The binder covered a largely nonpolar surface of the tail terminator from Actinomyces. One face of a target helix, rich in alanine and leucine, ran through the middle, flanked by the end of another helix and by proline-bearing loops. Charged side chains lined the rim.

Target sequence: MSRWLDPVEAVREAVTEATGAPTTRVLDPGFTSGPMPLVHVSLVSSAPGDIDRTSTVAVDVYAVTPSARGEAGAQALAELLVDAVDDKPLASSEGYVDAVTVTQVGGVRPYFETVEVVPVTLDITYRPRH

Starting binder: MSFKDLSEERKEEMRRLYEEMMEAAKKEGDELAARFFQQLYEIILHIFEKNGLSEERYERYMRLMQESFKKWVEAKRKEQ

This is the structural model for those sequences.
């Protein structure tokens, strides 16, 4: 069993708690027909460290769009997500996260018919479990 | 005046804007816009309930709603 918390699960819990939006590690095949917004979290990388570890987590925000050409839809929701989680420590069932830092908010992209996605990137710093 | 009193007044201002956005979307028969405005508003309310909002963040969220609405209105004008 790893001494390190699961950073993806910690972020999933934090985003769900802070925003109320459905947040998942796995996209179901028909997710574009399901509830929106939907937030998908996945691991990008982890940096080894002596005392603490930093992981980079991708946070993809899916939403219906009110306009053609990718304006304002998922981007507005991504901005709310950033305000809800950026620069805060987290307590989670996985353990304590010292800091969450939003490092990038990407541009909105069309995904499927009436659904857009905005990629967000987080760095989280955490220590070994208990 | 207490922080709670100011918070309730601010929530009422935001609710009035939301209702205006929804009425406009319904008038245009734009169900996707109505869904998006509702999603946006519900997340804002959730954040407010969980964390309480500073005046600074409240103003930012109001601007976010206003800009989303403005962009949608501009898009509808171009469709005409």

The binder lay across this surface with its second and third helices. All structures and effects described here were predicted by computation, not measured. Each round made several substitutions in the parent, the best design up to that point, and was compared with it.

## Round 1: Q39I and L64D

The binder was altered by Q39I and L64D, and its predicted grip was greatly loosened. No reliable bound arrangement emerged. In the parent, Gln39 had hydrogen-bonded to the backbone of target Met36, and Leu64 had rested on target Ala76 and Leu80. Isoleucine cannot make that bond and aspartate is costly to bury, so either could have been responsible.

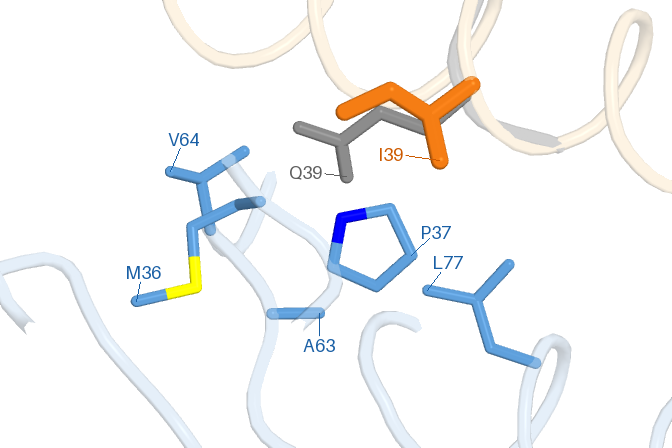
Q39I overlaid on the parent's pose near target Met36 and Pro37, with the old side chain gray, the new one orange and target residues blue. These views use one predicted model apiece and draw its polar contacts as dashes; the text goes by what most predictions agree on, which may be fewer bonds.

## Round 2: L32S, A33R and R60N

The modelled grip of the L32S, A33R and R60N variant loosened sharply, and its placement became uncertain. Binder Leu32 and Ala33 had covered target Val64, Thr114 and Pro66, while Arg60 had paired with target Asp83. Losing nonpolar cover and a salt bridge together was probably too much.

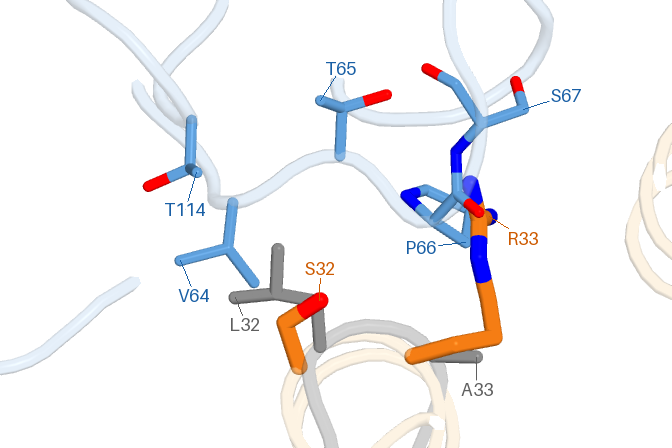
L32S and A33R overlaid on the parent's pose near target Val64, Pro66 and Thr114.

## Round 3: I43M, I47V and S68T

The model suggested that I43M, I47V and S68T greatly enhanced recognition of the target. On the binder's second helix, Met43 kept target Thr19 and Leu80 but exchanged Pro37 for Leu77, while Val47 kept target Ala84 and let go of Leu80. Binder Thr68 only grazed the surface, and Leu40 and Trp72 lost contact with target Leu80 and Pro66, respectively.

Flexible methionine beside a smaller valine may have fitted the leucine patch better, though no substitution was tested alone. This variant became the parent.

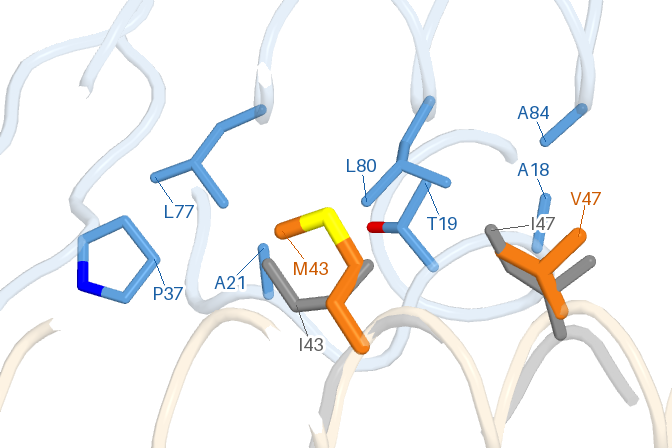
I43M and I47V among target Thr19, Pro37, Leu77, Leu80 and Ala84.

## Round 4: L32F, F37M and R57Q

L32F, F37M and R57Q rendered the binder far less sticky in the prediction, with no dependable docking. In the parent, Leu32 had touched target Thr114 and Phe37 had brushed Pro66. Binder Arg57 had paired with target Asp83, though close to the like charge of Lys88. Bulk at position 32 or the missing charge might have hurt.

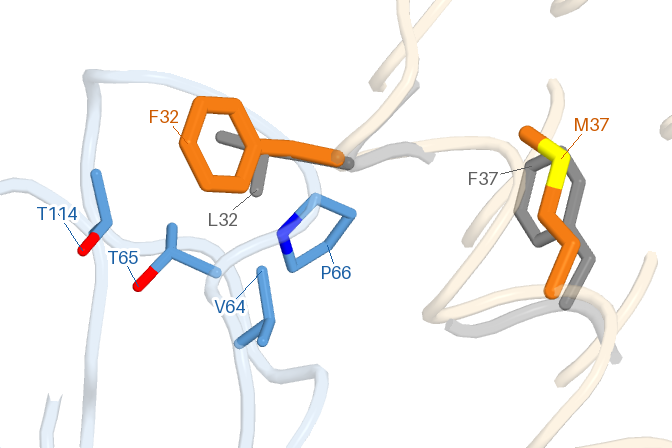
L32F and F37M near target Val64, Pro66 and Thr114.

## Round 5: L32M, A33Q and F36Y

With L32M, A33Q and F36Y, the design was predicted to be a much poorer binder than the parent, and it found no convincing position. The first two sites lay by target Thr114 and Pro66. Binder Phe36 had nestled against target Pro66, Gly73 and Leu77, a nonpolar spot where a tyrosine hydroxyl might lack a partner.

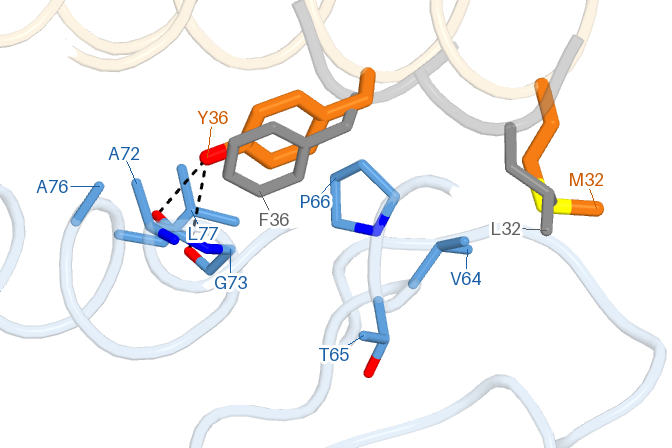
F36Y and L32M near target Val64, Pro66, Gly73 and Leu77.

## Round 6: L40Y and L64V

For L40Y with L64V, the predicted call was greatly reduced binding, without a trustworthy complex. Binder Leu40 had met target Leu77, and Leu64 had spanned target Ala76, Glu79 and Leu80. Tyrosine may have crowded the first site, or valine fallen short at the second.

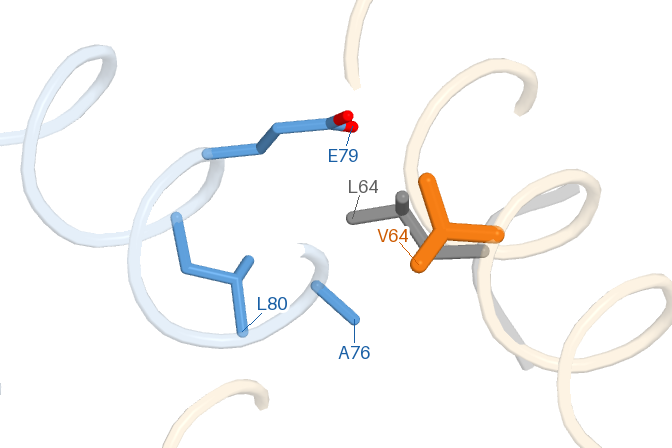
L64V overlaid on the parent's pose beside target Ala76, Glu79 and Leu80.

## Round 7: F36Y and F37Q

The binder received F36Y and F37Q, and its computed hold weakened greatly. Tyr36 abandoned target Pro66, Gly73 and Leu77 for Glu71, while Gln37 made no lasting contact. Binder Val47 also left target Ala84, although binder Ala75 picked up target Ala68. The relocated ring suggested that the phenylalanine site did not welcome a hydroxyl, but F37Q may have contributed.

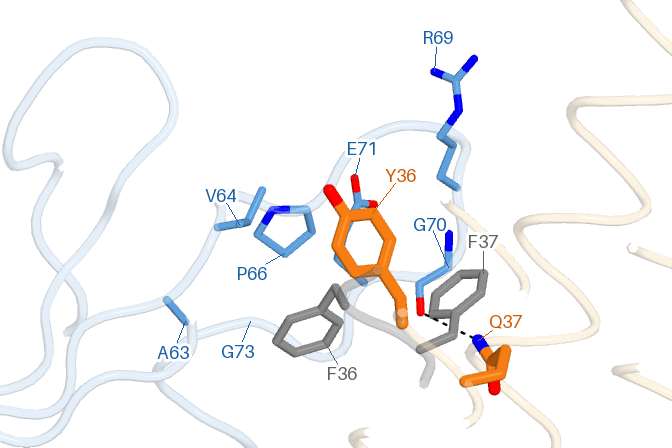
F36Y and F37Q near target Pro66, Glu71 and Gly73.

## Round 8: Y58F and Y61I

The predicted grip of the Y58F and Y61I variant neither tightened nor loosened appreciably. Binder position 58 had no persistent contact either way. Ile61 stayed on target Leu80 but gave up the tyrosine's packing and hydrogen bond with Asp83, so that bond appeared dispensable here. The parent was retained.

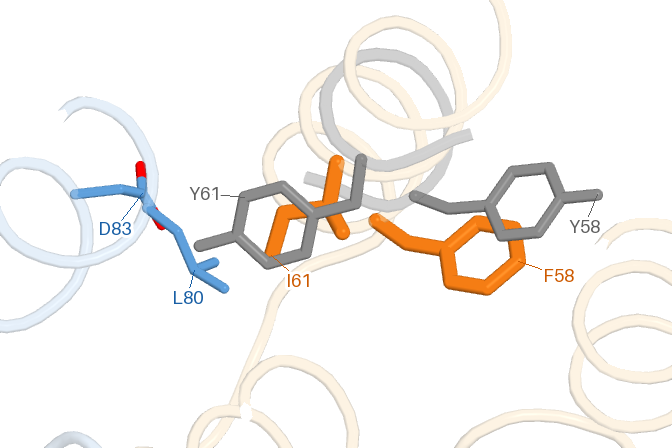
Y61I and Y58F with target Leu80 and Asp83.

## Round 9: D30P, Y61R and L64Y

The model indicated that D30P, Y61R and L64Y severely hindered recognition, leaving the binding mode unresolved. Asp30, in a binder loop, had only skimmed target Pro66, whereas Tyr61 and Leu64 had both covered target Leu80. A charge and a bulky ring plausibly disrupted that cover, though proline could also have distorted the loop.

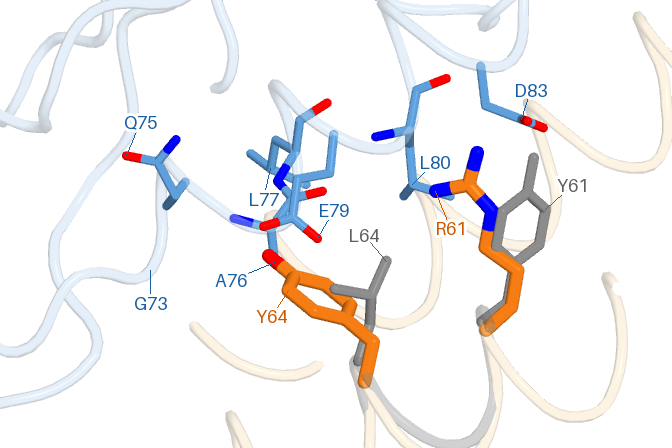
L64Y and Y61R overlaid on the parent's pose near target Ala76, Leu80 and Asp83.

## Round 10: D30F and M43A

D30F and M43A made the modelled binder much less sticky, and it could not be placed with confidence. Binder Asp30 was peripheral, but Met43 had bridged target Thr19, Leu77 and Leu80. Alanine is too short to do so, making a central cavity the likelier explanation.

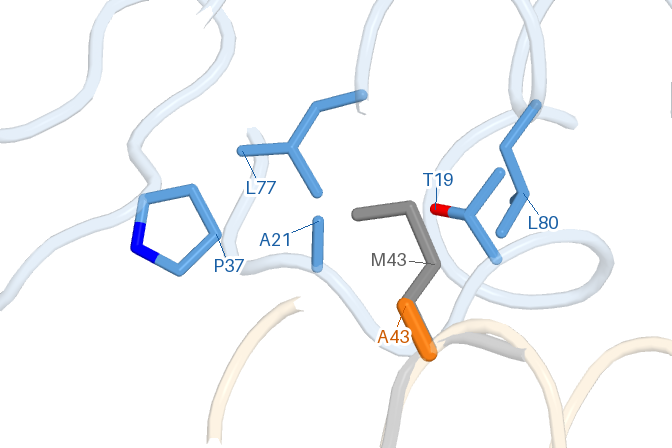
M43A facing target Thr19, Leu77 and Leu80.

## Round 11: L32N, K71Y and E79P

The L32N, K71Y and E79P variant was expected to be a poorer binder than the parent. Asn32 kept target Thr114 and added Val64. Tyr71 leaned on target Ala72, where lysine had only brushed Glu71, and binder position 79 remained out of contact. These contacts did not explain the decline; burying a polar amide or putting proline in a helix might have carried a cost.

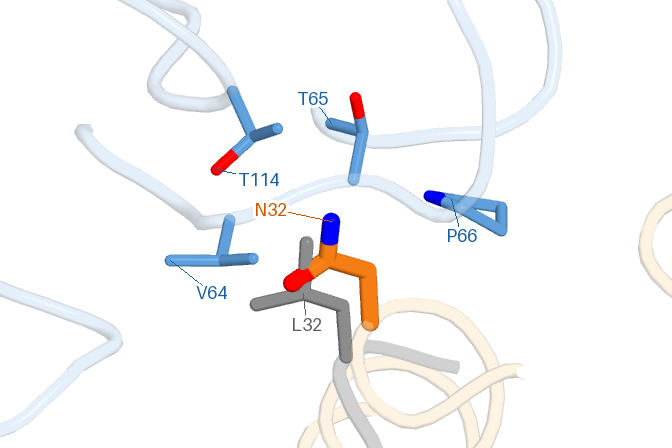
L32N beside target Val64 and Thr114.

## Round 12: Q39D and I44M

Q39D with I44M drew a prediction of much weaker binding, and no credible bound structure. Binder Gln39 had lain along target Met36 and Pro37, and Ile44 against target Leu80. Aspartate is shorter than glutamine and cannot donate a hydrogen bond, so it may have lost the link to the Met36 backbone. The part played by methionine was unresolved.

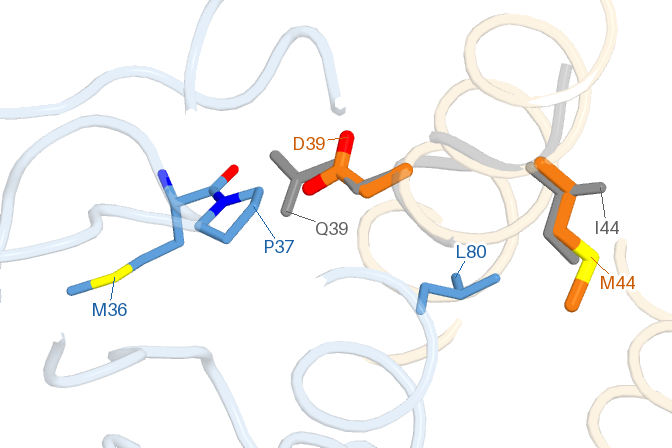
Q39D and I44M overlaid on the parent's pose near target Met36, Pro37 and Leu80.

## Round 13: L32Q, R57E and E79Q

The binder was changed by L32Q, R57E and E79Q, and its expected grip slackened greatly. Gln32 added target Val64 and Thr65 to Thr114, with a hydrogen bond to the Thr65 backbone, and binder Gln79 grazed target Arg69. However, Glu57 lost the salt bridge to target Asp83 and scarcely reached Lys88, while binder Val47 left Ala84. Negative charge near Asp83 may have outweighed the gains.

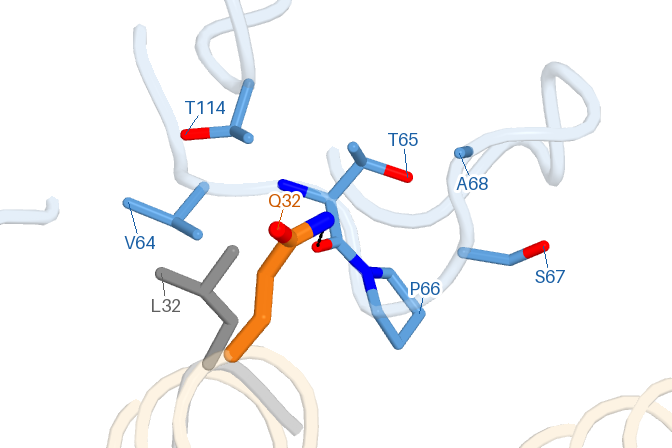
L32Q beside target Val64, Thr65 and Thr114.

## Round 14: F36W and K71A

The computed grip of the F36W and K71A variant loosened. Trp36 kept the phenylalanine's partners and added target Thr65 and Ala76, while Ala71 lost a marginal contact. Binder Gln39 shifted its hydrogen bond from the backbone of target Met36 to that of Val64. The larger ring may have nudged the helix out of its preferred seat.

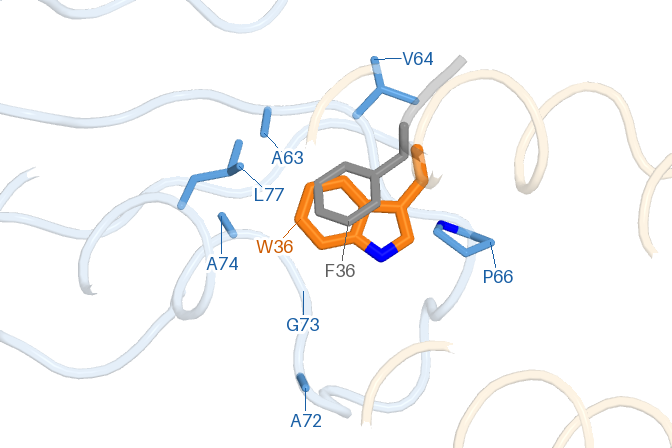
F36W among target Val64, Pro66, Gly73 and Leu77.

## Round 15: L64D and E79Y

The model suggested that L64D and E79Y strongly impaired recognition, with no settled placement. Binder Glu79 had made no regular contact, so suspicion fell on Asp64. It would set a negative charge against target Ala76 and Leu80, next to the target's own Glu79. Round 1 had fared similarly with the same substitution.

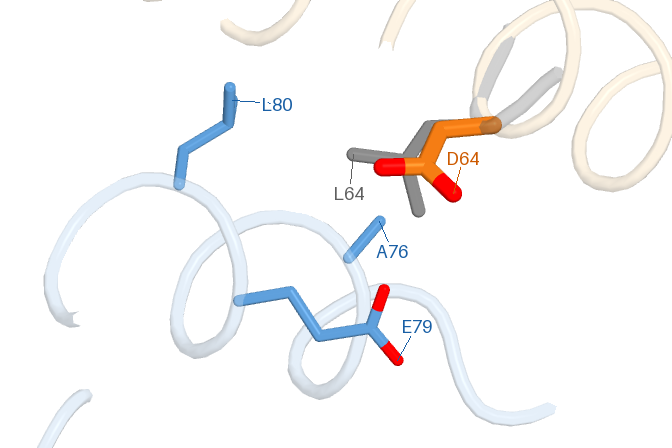
L64D overlaid on the parent's pose beside target Ala76, Glu79 and Leu80.

## Round 16: K50Y and L64I

K50Y and L64I rendered the binder stickier in the prediction. Tyr50 traded a salt bridge with target Glu17 for packing on Glu17 and Ala18, and Ile64 kept the leucine's partners. Binder Phe36 gained target Val64, Val47 gained Thr19, and Asn51 bonded to the Asp83 backbone. Binder Arg57 lost both its pairing with Asp83 and its closeness to Lys88.

The interface seemed to have resettled more snugly, though neither substitution could take sole credit. This variant became the parent.

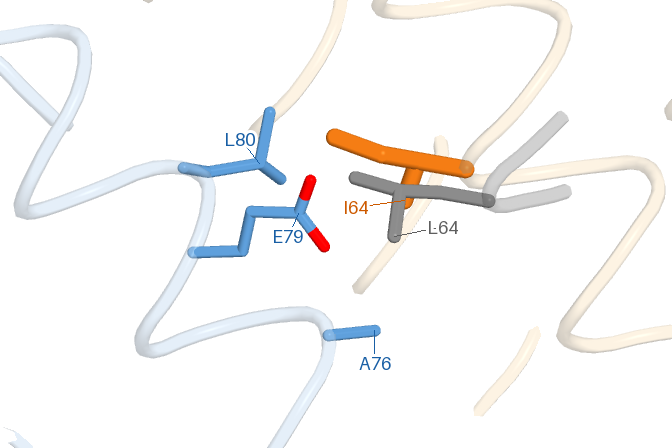
L64I against target Ala76, Glu79 and Leu80.

## Round 17: Y50K and Y61V

With Y50K and Y61V, the design was predicted to bind less well than the parent. Lys50 regained its salt bridge to target Glu17 but left Ala18, and Val61 lost target Asp83 and hardly reached Leu80. The previous round's gains at binder Phe36, Val47 and Asn51 vanished, and Arg57 resumed its old contacts. This hinted that Tyr50 supported the closer fit, although valine's short reach could also have mattered.

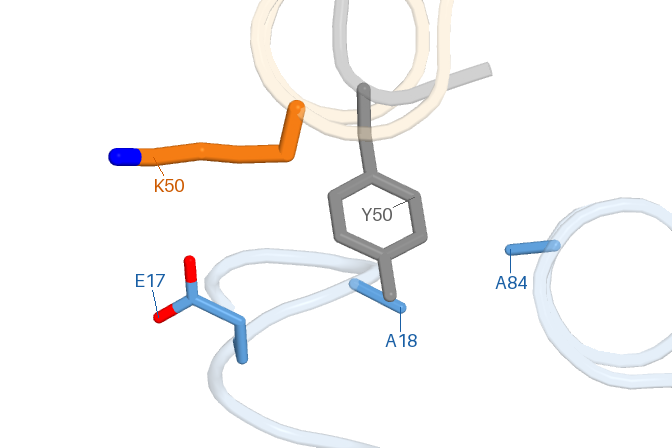
Y50K near target Glu17, Ala18 and Ala84.

## Round 18: Q38E and H46N

The prediction for Q38E with H46N was reduced binding. Binder position 38 stayed clear of the target. Asn46 still touched target Thr19 and Gly20 but lost the histidine's hydrogen bonds to the Glu17 and Gly20 backbone, and binder Phe36 slipped off target Ala63. The missing bonds were the most direct explanation.

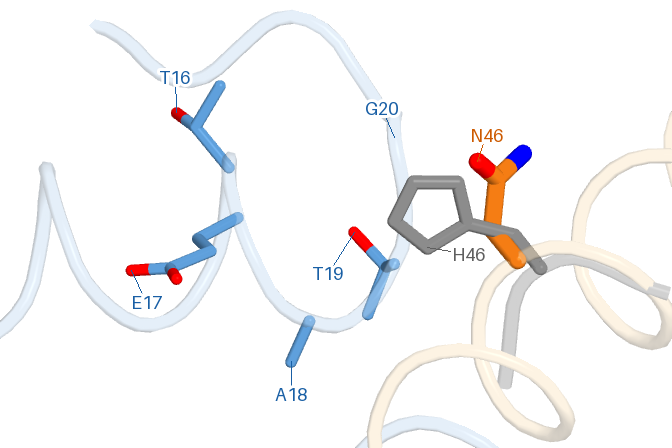
H46N beside target Glu17, Thr19 and Gly20.

## What this target favors

The best design came from round 16 and carried I43M, I47V, S68T, K50Y and L64I. It was predicted to bind far better than the start, with a confidently modelled interface.

Final binder: MSFKDLSEERKEEMRRLYEEMMEAAKKEGDELAARFFQQLYEMILHVFEYNGLSEERYERYMRIMQETFKKWVEAKRKEQ

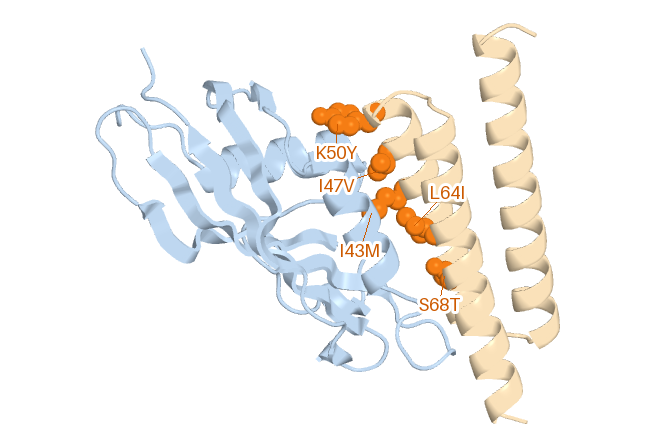
The final complex, with the target pale blue, the binder pale orange and side chains that differ from the start as orange spheres.

Because substitutions came in groups, preferences at single positions are inferences. The predictions favored a well-fitted nonpolar core over target Thr19, Ala76, Leu77, Leu80 and Ala84, supplied by binder Leu40, Met43, Ile44, Val47 and Ile64. They favored phenylalanine at binder position 36, against target Pro66 and Gly73, with Leu32 retained nearby. Position 61 could cover target Leu80 with tyrosine or isoleucine.

At the rim, they favored binder Gln39 and His46 bonding to exposed target backbone, and Tyr50 lying over target Glu17 and Ala18. Binder Asn51 and Arg60 engaged target Asp83, and Arg63 paired with target Glu79.

The predictions argued against acidic residues at binder positions 39, 57 and 64, alanine at 43, and tyrosine or tryptophan at 36. Added contacts alone were a poor guide: the favored designs fitted the leucine patch while keeping the backbone hydrogen bonds around it.